Researcher: The target is activated RNA polymerase II transcriptional coactivator p15 from Percomorphaceae, possibly just one domain of it.

Its sequence is: MTKSSSPSVSKMPKSKEVLSSTSGSDSDSEVETKIGKMRYVSVRDFKGKVLIDIREYWMNQDGEMKPGKKGISLNPEQWNQLKDQISEIDDAMKRI

The starting nanobody is: QVQLQESGGGLVQPGGSLRLSCAASGLTFRIPLMSWYRQAPGKERELVATTNDDGDIIQYADSVKGRFTISRDNAKNTVSLQMNSLKPEDTAVYYCNLGYLRSGEPYRYWGQGTQVTVSS

Predicted complex (target, then binder):
Amino acid sequence: MTKSSSPSVSKMPKSKEVLSSTSGSDSDSEVETKIGKMRYVSVRDFKGKVLIDIREYWMNQDGEMKPGKKGISLNPEQWNQLKDQISEIDDAMKRI
Amino acid sequence: QVQLQESGGGLVQPGGSLRLSCAASGLTFRIPLMSWYRQAPGKERELVATTNDDGDIIQYADSVKGRFTISRDNAKNTVSLQMNSLKPEDTAVYYCNLGYLRSGEPYRYWGQGTQVTVSS
């Protein structure tokens, strides 16, 4: 009767059923934006803090999307610092 | 909120074909992973086929390679499974599944399943 632990699903479709060991609450504000083949920018709530994760993903033999080792997580301050540098980065790209 | 509607199952003779379809609604429209799983009586649920958001990275279970083809239509948020040369061992309930990128969290949305029965 693991379904009784989620009373809010009484009007939800069965496709909303999550596995019994669902991890902590995910914010409904999470965003995932594709920036290239198997590369994404995602906004996550991690232990109450906002993270902006830019990362490569891989599909394993079980068909699961796993985060790759190539990537970086930024806090909002670091993200803002990167945004302040975008024009300079764009200019550098044009000089190559 | 997220709703998955599977269709296309049924009874078919060995060697026959079926096409399963799964329409997804209520999505935020960034679905990196769409998959089909199946569960035969007395067995554990197993991956049949999966595809990434571009539809160009695809994996199949060894038992269905060459016979099944997964495809997705991102404009309609649908994933399909063309099943050819069906065998009795393909008999199972087939489930549509949507996966997200959340680390350590299986935000996998499951359909209710559609029965495929291959029998003479």

What is the site like?

Modeller: It spans strands and loops, mixing the target's Met38, Tyr40, Tyr57, Met59 and Met65 with charged residues such as Glu32, Lys34 and Arg44. Numbering runs sequentially along each chain, without an antibody scheme. All the complexes are modelled, and the binding outcomes are predictions drawn from them.

Researcher: What does L101K do in the binder's CDR3?

Modeller: The starting design has no reliable pose, so Leu101 has no assignable contacts. Predicted binding is weaker. The mutant cannot be placed either, leaving the drop unexplained.

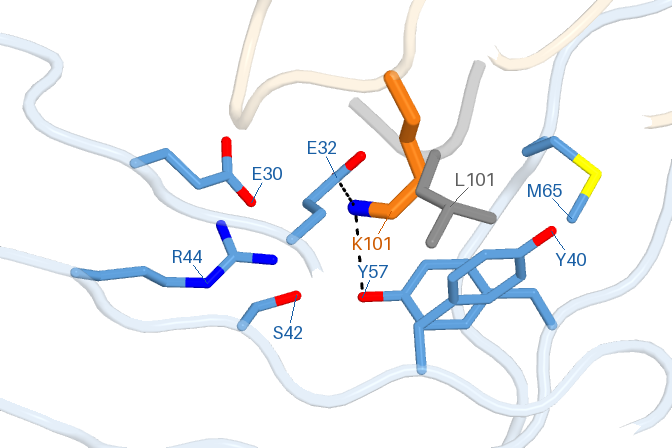
L101K is shown near target Glu32, Tyr40 and Tyr57, with the old side chain gray, the new one orange and target residues blue. Throughout, dashed lines are the polar contacts of just the one model drawn; the discussion ignores those that don't recur across predictions.

Researcher: And G104N, in the same loop?

Modeller: Gly104's partners are likewise unknown. Predicted affinity is about the same, and the pose remains uncertain.

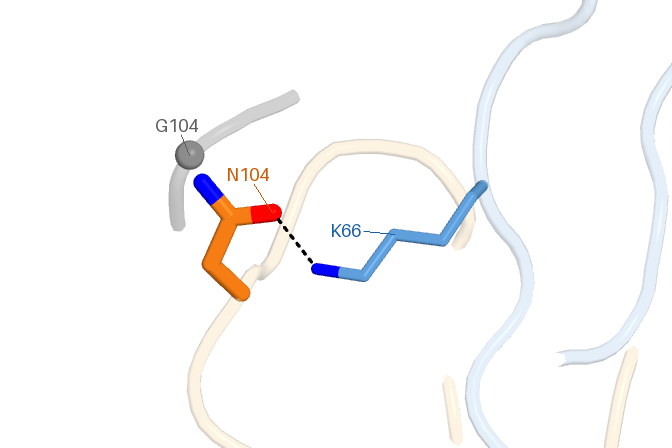
G104N is shown near target Lys66, with the old binder laid onto the new pose.

Researcher: What about L33S+T50S+Y109F?

Modeller: That changes one residue in each CDR, none with known contacts. Computed binding hardly moves, and no dependable pose emerges.

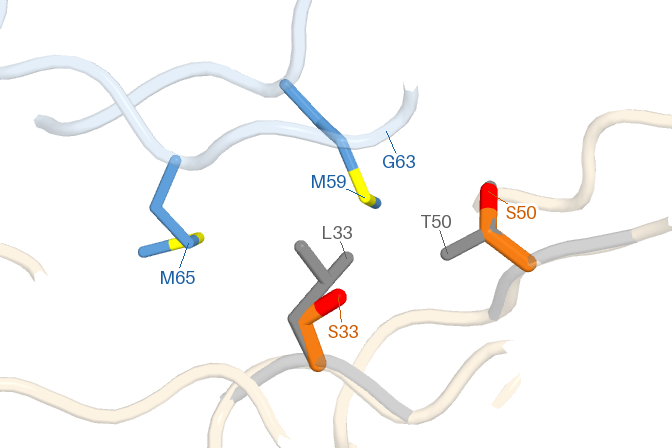
L33S+T50S is shown near target Met59, Gly63 and Met65, with the old binder laid onto the new pose.

Researcher: And Y107F?

Modeller: This removes a hydroxyl from CDR3's Tyr107, whose surroundings are uncertain. The mutant comes out level in the prediction, still unplaced, so the start remains the best design so far.

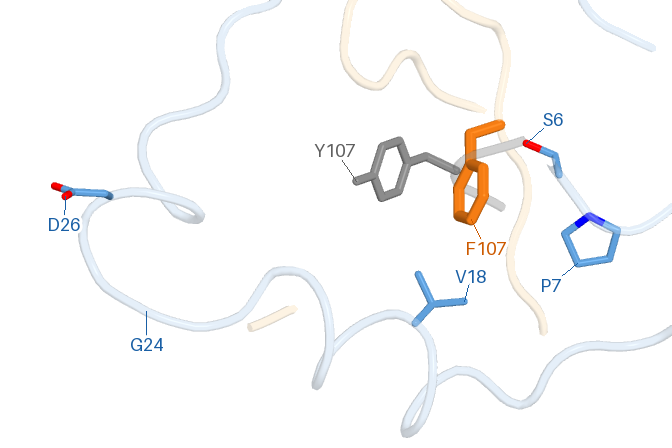
Y107F is shown with target Pro7, Val18 and Asp26.

Researcher: What happens with P32I in CDR1?

Modeller: Pro32 has no established partners. Predicted affinity rises sharply, and this becomes the best design so far. A pose now emerges, with Ile32 against the target's Tyr40 and Met65. Isoleucine probably suits that hydrophobic patch, and removing proline may also free the backbone.

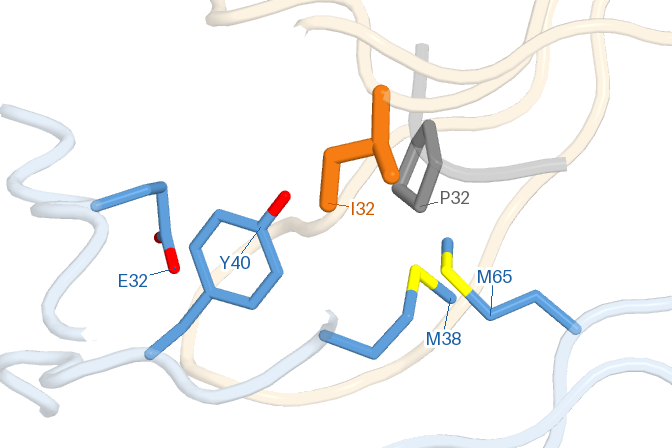
P32I is shown with target Met38, Tyr40 and Met65.

Researcher: With Ile32 in place, what does L101N do?

Modeller: Leu101 lies against the target's Glu32, Tyr40, Tyr57 and Met65. Computed binding goes down steeply. The pose becomes uncertain again, suggesting that a polar amide cannot replace leucine in this largely hydrophobic spot.

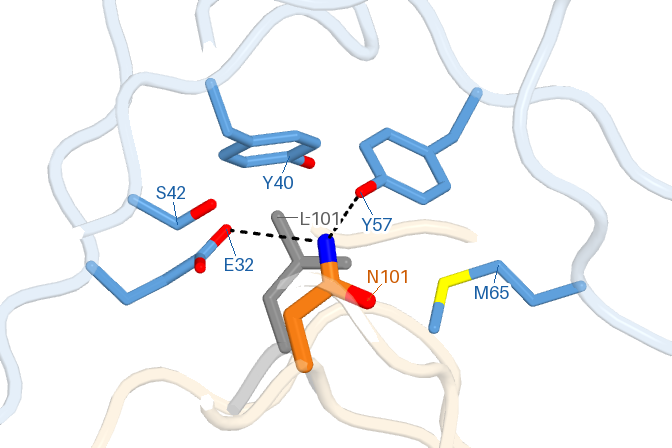
L101N is shown with target Tyr40, Tyr57 and Met65.

Researcher: And G99A+L101Y?

Modeller: Leu101 has those same partners, while CDR3's Gly99 grazes target Met65. The pair comes out behind in the prediction. Ala99 makes only light contact, and Tyr101 meets target Tyr57, Met65 and Pro67. The pose shifts: CDR1 gains backbone hydrogen bonds to target Glu32, but Ile32 loses its packing. Added bulk may displace the binder, though neither substitution is isolated.

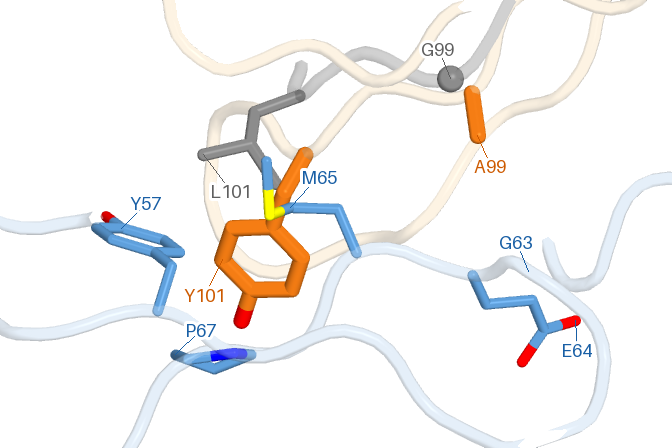
G99A+L101Y is shown near target Tyr57, Met65 and Pro67, with the old binder laid onto the new pose.

Researcher: How does S103G+E105I fare in CDR3?

Modeller: Ser103 rests on target Arg44, and its backbone hydrogen-bonds to target Glu30, Glu32 and Arg44. Glu105 has no lasting contact. Predicted binding is stronger, and both substitutions are kept. Gly103 retains the Glu32 and Arg44 bonds, Ile105 stays free, and in the shifted pose the binder's Gly104 gains a backbone bond to target Ser42. Either a more flexible turn or less negative charge near an acidic surface could contribute.

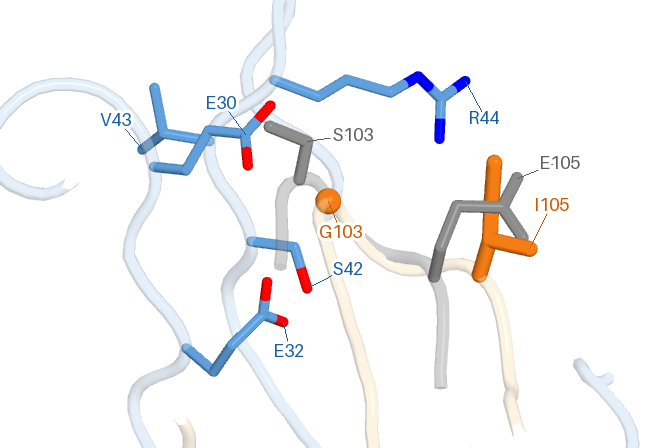
S103G+E105I is shown with target Glu32, Ser42 and Arg44.

Researcher: What about I57L+R108Q?

Modeller: CDR2's Ile57 contacts target Lys37 and Met38, and CDR3's Arg108 leans on target Glu64. Predicted affinity is essentially unchanged. Leu57 keeps only Met38, and Gln108 brushes target Gly63 and Glu64. New hydrogen bonds, from binder Tyr37 to target Gly63 and binder Asp56 to target Lys37, may offset the lost packing.

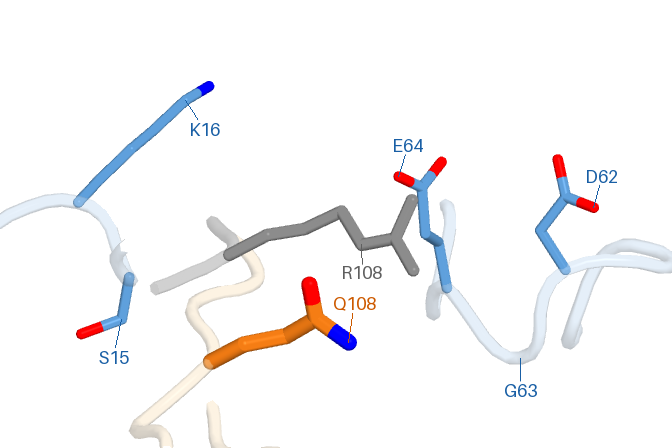
R108Q is shown with target Asp62, Gly63 and Glu64.

Researcher: And D53I+L101I?

Modeller: CDR2's Asp53 forms a salt bridge with target Lys34 and a hydrogen bond to target Tyr40, while Leu101 occupies its hydrophobic patch. Predicted affinity is far lower. Ile101 keeps leucine's partners, but Ile53 holds nothing steadily, and the bond to target Ser42 disappears. Losing aspartate's polar contacts is the likelier cause, though the substitutions are not separated.

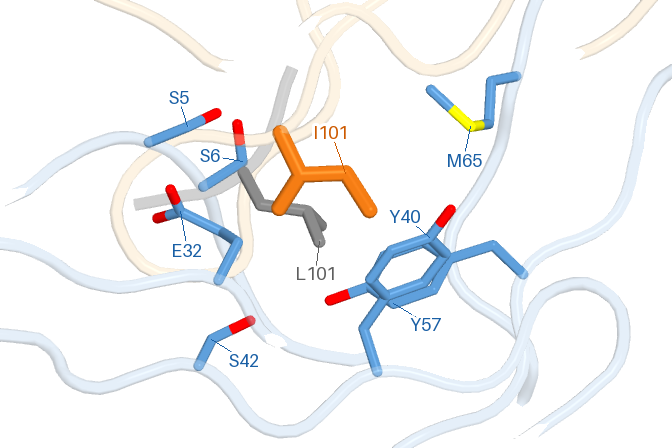
L101I is shown with target Tyr40, Tyr57 and Met65.

Researcher: What does I57L+Y107E+R108Q give?

Modeller: Ile57 and Arg108 start as before, and Tyr107 has no stable partner. Computed binding stays about level. Leu57 moves to target Met59, Glu107 remains unengaged, and Gln108 touches only lightly, so the rearranged contacts seem to balance out.

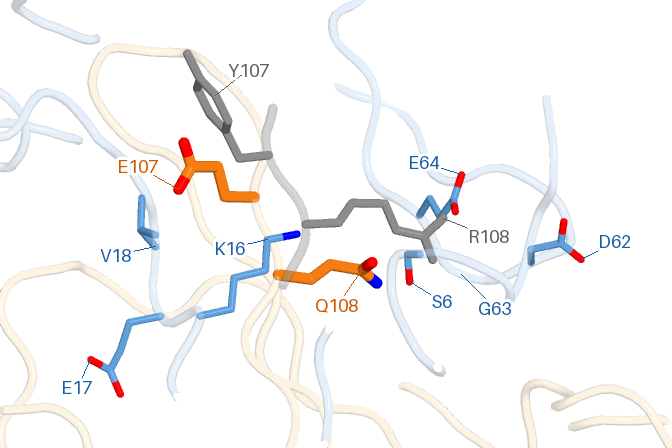
Y107E+R108Q is shown with target Lys16, Gly63 and Glu64.

Researcher: And Y100E+G103Y in CDR3?

Modeller: Tyr100 skims target Val18 and Met65, and Gly103's backbone bonds to target Glu32 and Arg44. This mutant comes out far behind in the prediction. Glu100 grazes Met65, while Tyr103 reaches target Val31 and keeps the Glu32 bond, but the bonds to target Arg44 and Ser42 go. Crowding of the turn or the added charge could be responsible.

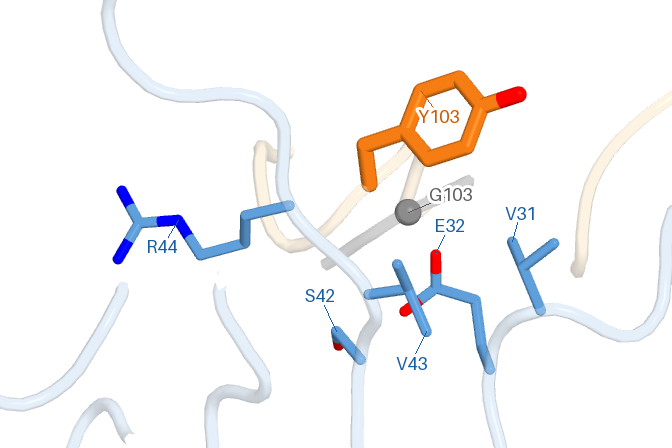
G103Y is shown with target Val31, Glu32 and Arg44.

Researcher: What about N52K+G103H+G104T?

Modeller: CDR2's Asn52 lightly touches target Lys34 and Met38. The glycine backbones bond to target Glu32, Arg44, Ser42 and Tyr57. Predicted affinity falls sharply, and no reliable pose remains. Side chains may disrupt the glycine turn, though Lys52 could also repel target Lys34.

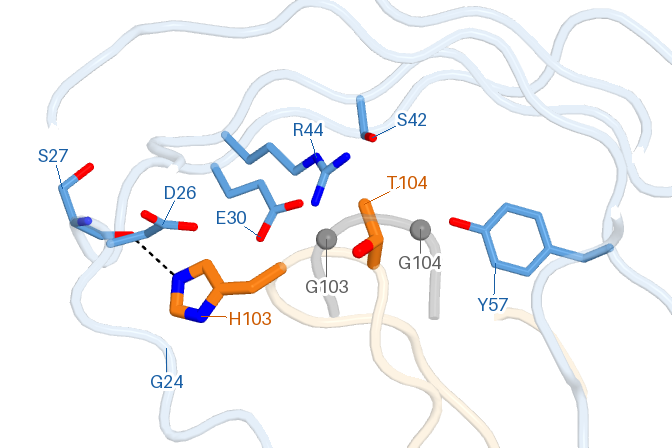
G103H+G104T is shown with target Ser42, Arg44 and Tyr57.

Researcher: And G104W alone?

Modeller: Gly104 bonds through its backbone to target Ser42 and Tyr57. Computed binding goes down. Trp104 keeps the Tyr57 bond and lies against the target's Arg44, Leu51 and Asp53, but the Ser42 bond is lost, as is binder Gly103's bond to Arg44. The extra packing apparently cannot repay the disturbed backbone bonding.

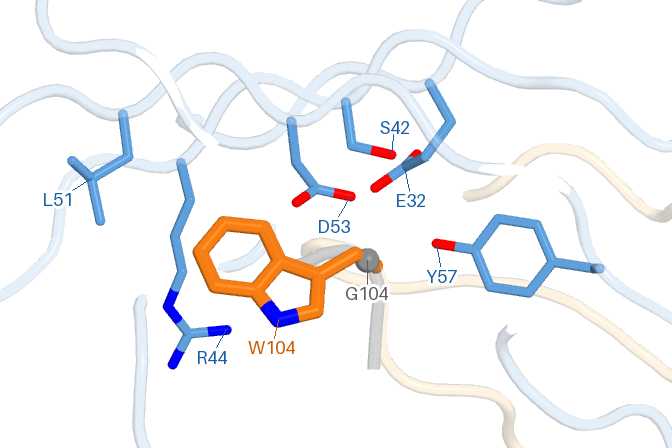
G104W is shown with target Arg44, Leu51, Asp53 and Tyr57.

Researcher: How does T50G+I57L+Y107E do?

Modeller: CDR2's Thr50 sits against target Met59, Ile57 contacts target Lys37 and Met38, and Tyr107 is free. Predicted affinity is higher, making this the best design so far. Gly50 only grazes Met59, Leu57 covers Met38 and Met59, and Glu107 has no steady partner. Binder Leu33 gains packing with Met38, while binder Tyr37 and Gln59 bond to the backbones of target Gly63 and Asn60, respectively. Since I57L+Y107E made no difference alongside R108Q, Gly50 may be making room for a closer fit, but it is not examined alone.

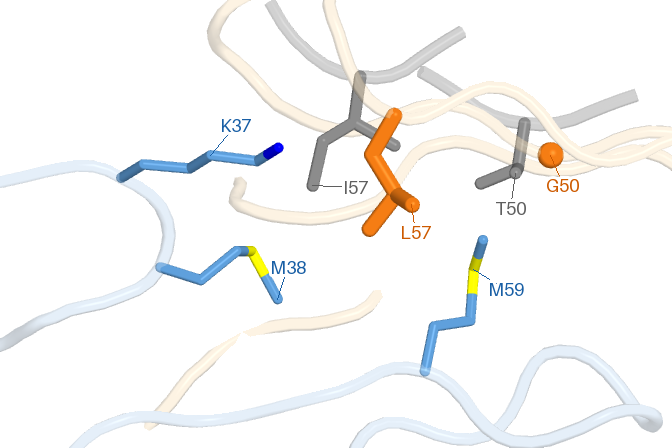
T50G+I57L is shown with target Lys37, Met38 and Met59.

Researcher: From there, what does Q59W do in CDR2?

Modeller: The binder's Gln59 rests on target Met59 and hydrogen-bonds to the backbone of target Asn60 and Gln61. Predicted binding is weaker. Trp59 keeps the packing but loses those bonds, and binder Leu47 and Gly104 lose contact with target Gly63 and Ser42, respectively. An amide probably suits this stretch of backbone better than a bulky ring.

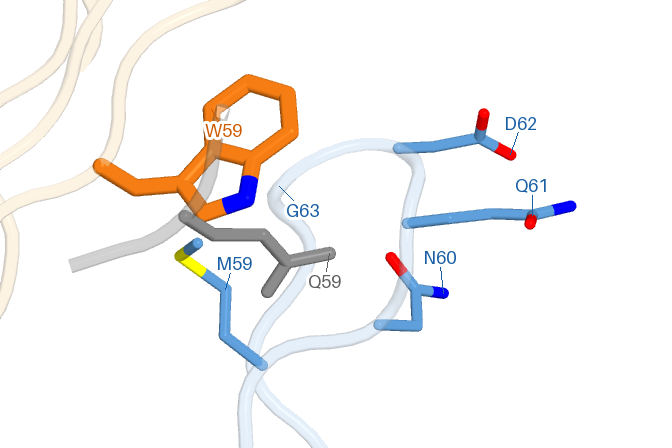
Q59W is shown with target Met59, Asn60 and Gln61.

Researcher: And S35T+R108Q?

Modeller: CDR1's Ser35 has no steady partner, while Arg108 now forms a salt bridge with target Glu64. The pair comes out about even in the prediction. Thr35 just reaches target Gly63, and Gln108 only skims Glu64, hinting that the bridge adds little.

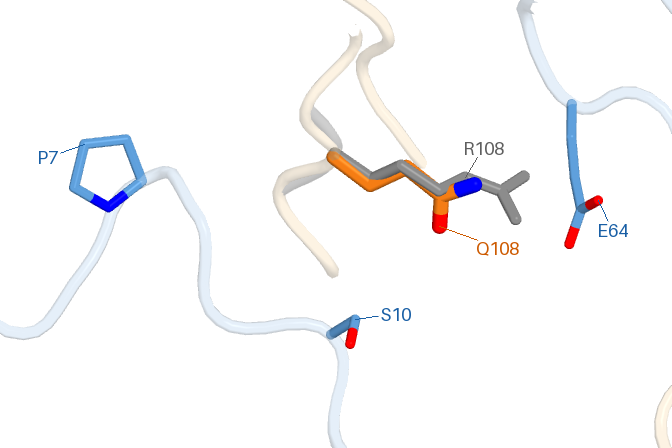
R108Q is shown near target Glu64, with the old binder laid onto the new pose.

Researcher: What about R30Y in CDR1?

Modeller: Arg30 lies against target Lys34, a like charge. Predicted affinity holds steady. Tyr30 settles on target Tyr40, while binder Arg108 loses its packing with target Glu64. Any relief from repulsion may be small or offset.

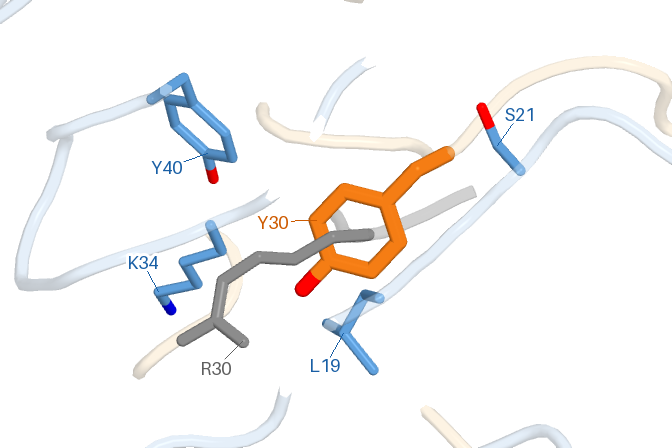
R30Y is shown with target Lys34 and Tyr40.

Researcher: And R108Q by itself?

Modeller: Arg108 has its packing and salt bridge with target Glu64. Computed binding is about the same. Gln108 scarcely reaches Glu64, so the bridge looks dispensable, perhaps because water competes for both charges.

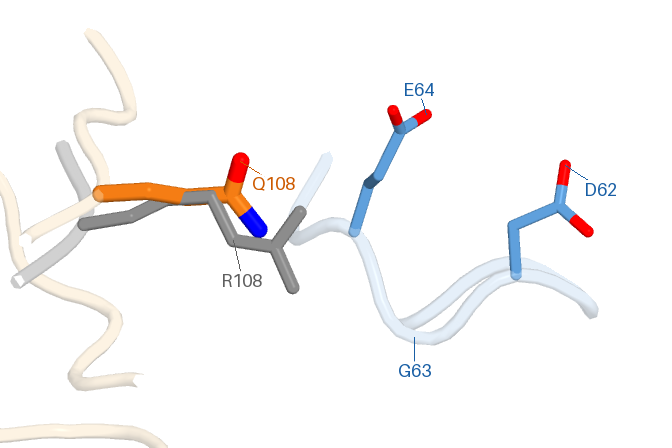
R108Q is shown with target Asp62, Gly63 and Glu64.

Researcher: Which design is best overall?

Modeller: The one carrying P32I+T50G+I57L+S103G+E105I+Y107E. Its predicted binding is far stronger than the start's, with moderate confidence in the modelled interface.

Its sequence is: QVQLQESGGGLVQPGGSLRLSCAASGLTFRIILMSWYRQAPGKERELVAGTNDDGDLIQYADSVKGRFTISRDNAKNTVSLQMNSLKPEDTAVYYCNLGYLRGGIPERYWGQGTQVTVSS

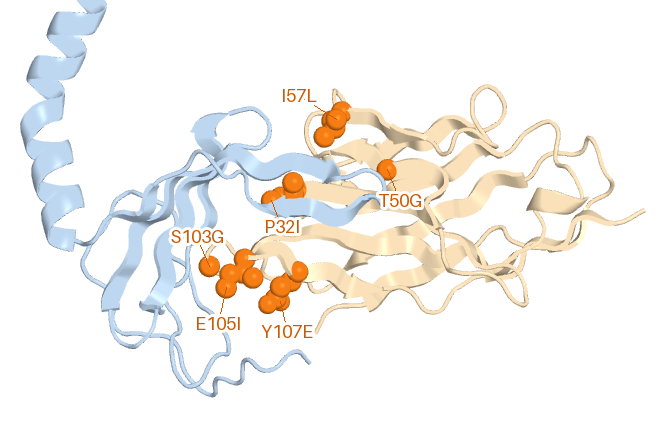
The whole final complex is shown with the target pale blue, the binder pale orange and side chains that differ from the start as orange spheres.

Researcher: What does this target want from a binder?

Modeller: The predictions favor aliphatic side chains on the target's tyrosines and methionines: binder Ile32 on Tyr40 and Met65, Leu101 on those and Tyr57, and Leu33 and Leu57 on Met38 and Met59. Ile32 is the only gain traced to a single substitution. They also favor glycines at binder positions 103 and 104, whose backbones bond to target Glu32, Ser42, Arg44 and Tyr57, and possibly glycine at 50.

Around that core, they favor matched polar groups: binder Asp53 facing target Lys34 and Tyr40, and binder Gln59 facing the backbone of target Asn60 and Gln61. The binder's Arg30 and Arg108 appear replaceable. The predictions argue against polar or bulky residues at 101, large side chains in the glycine turn, and trading the hydrogen bonds at binder positions 53 and 59 for hydrophobic bulk.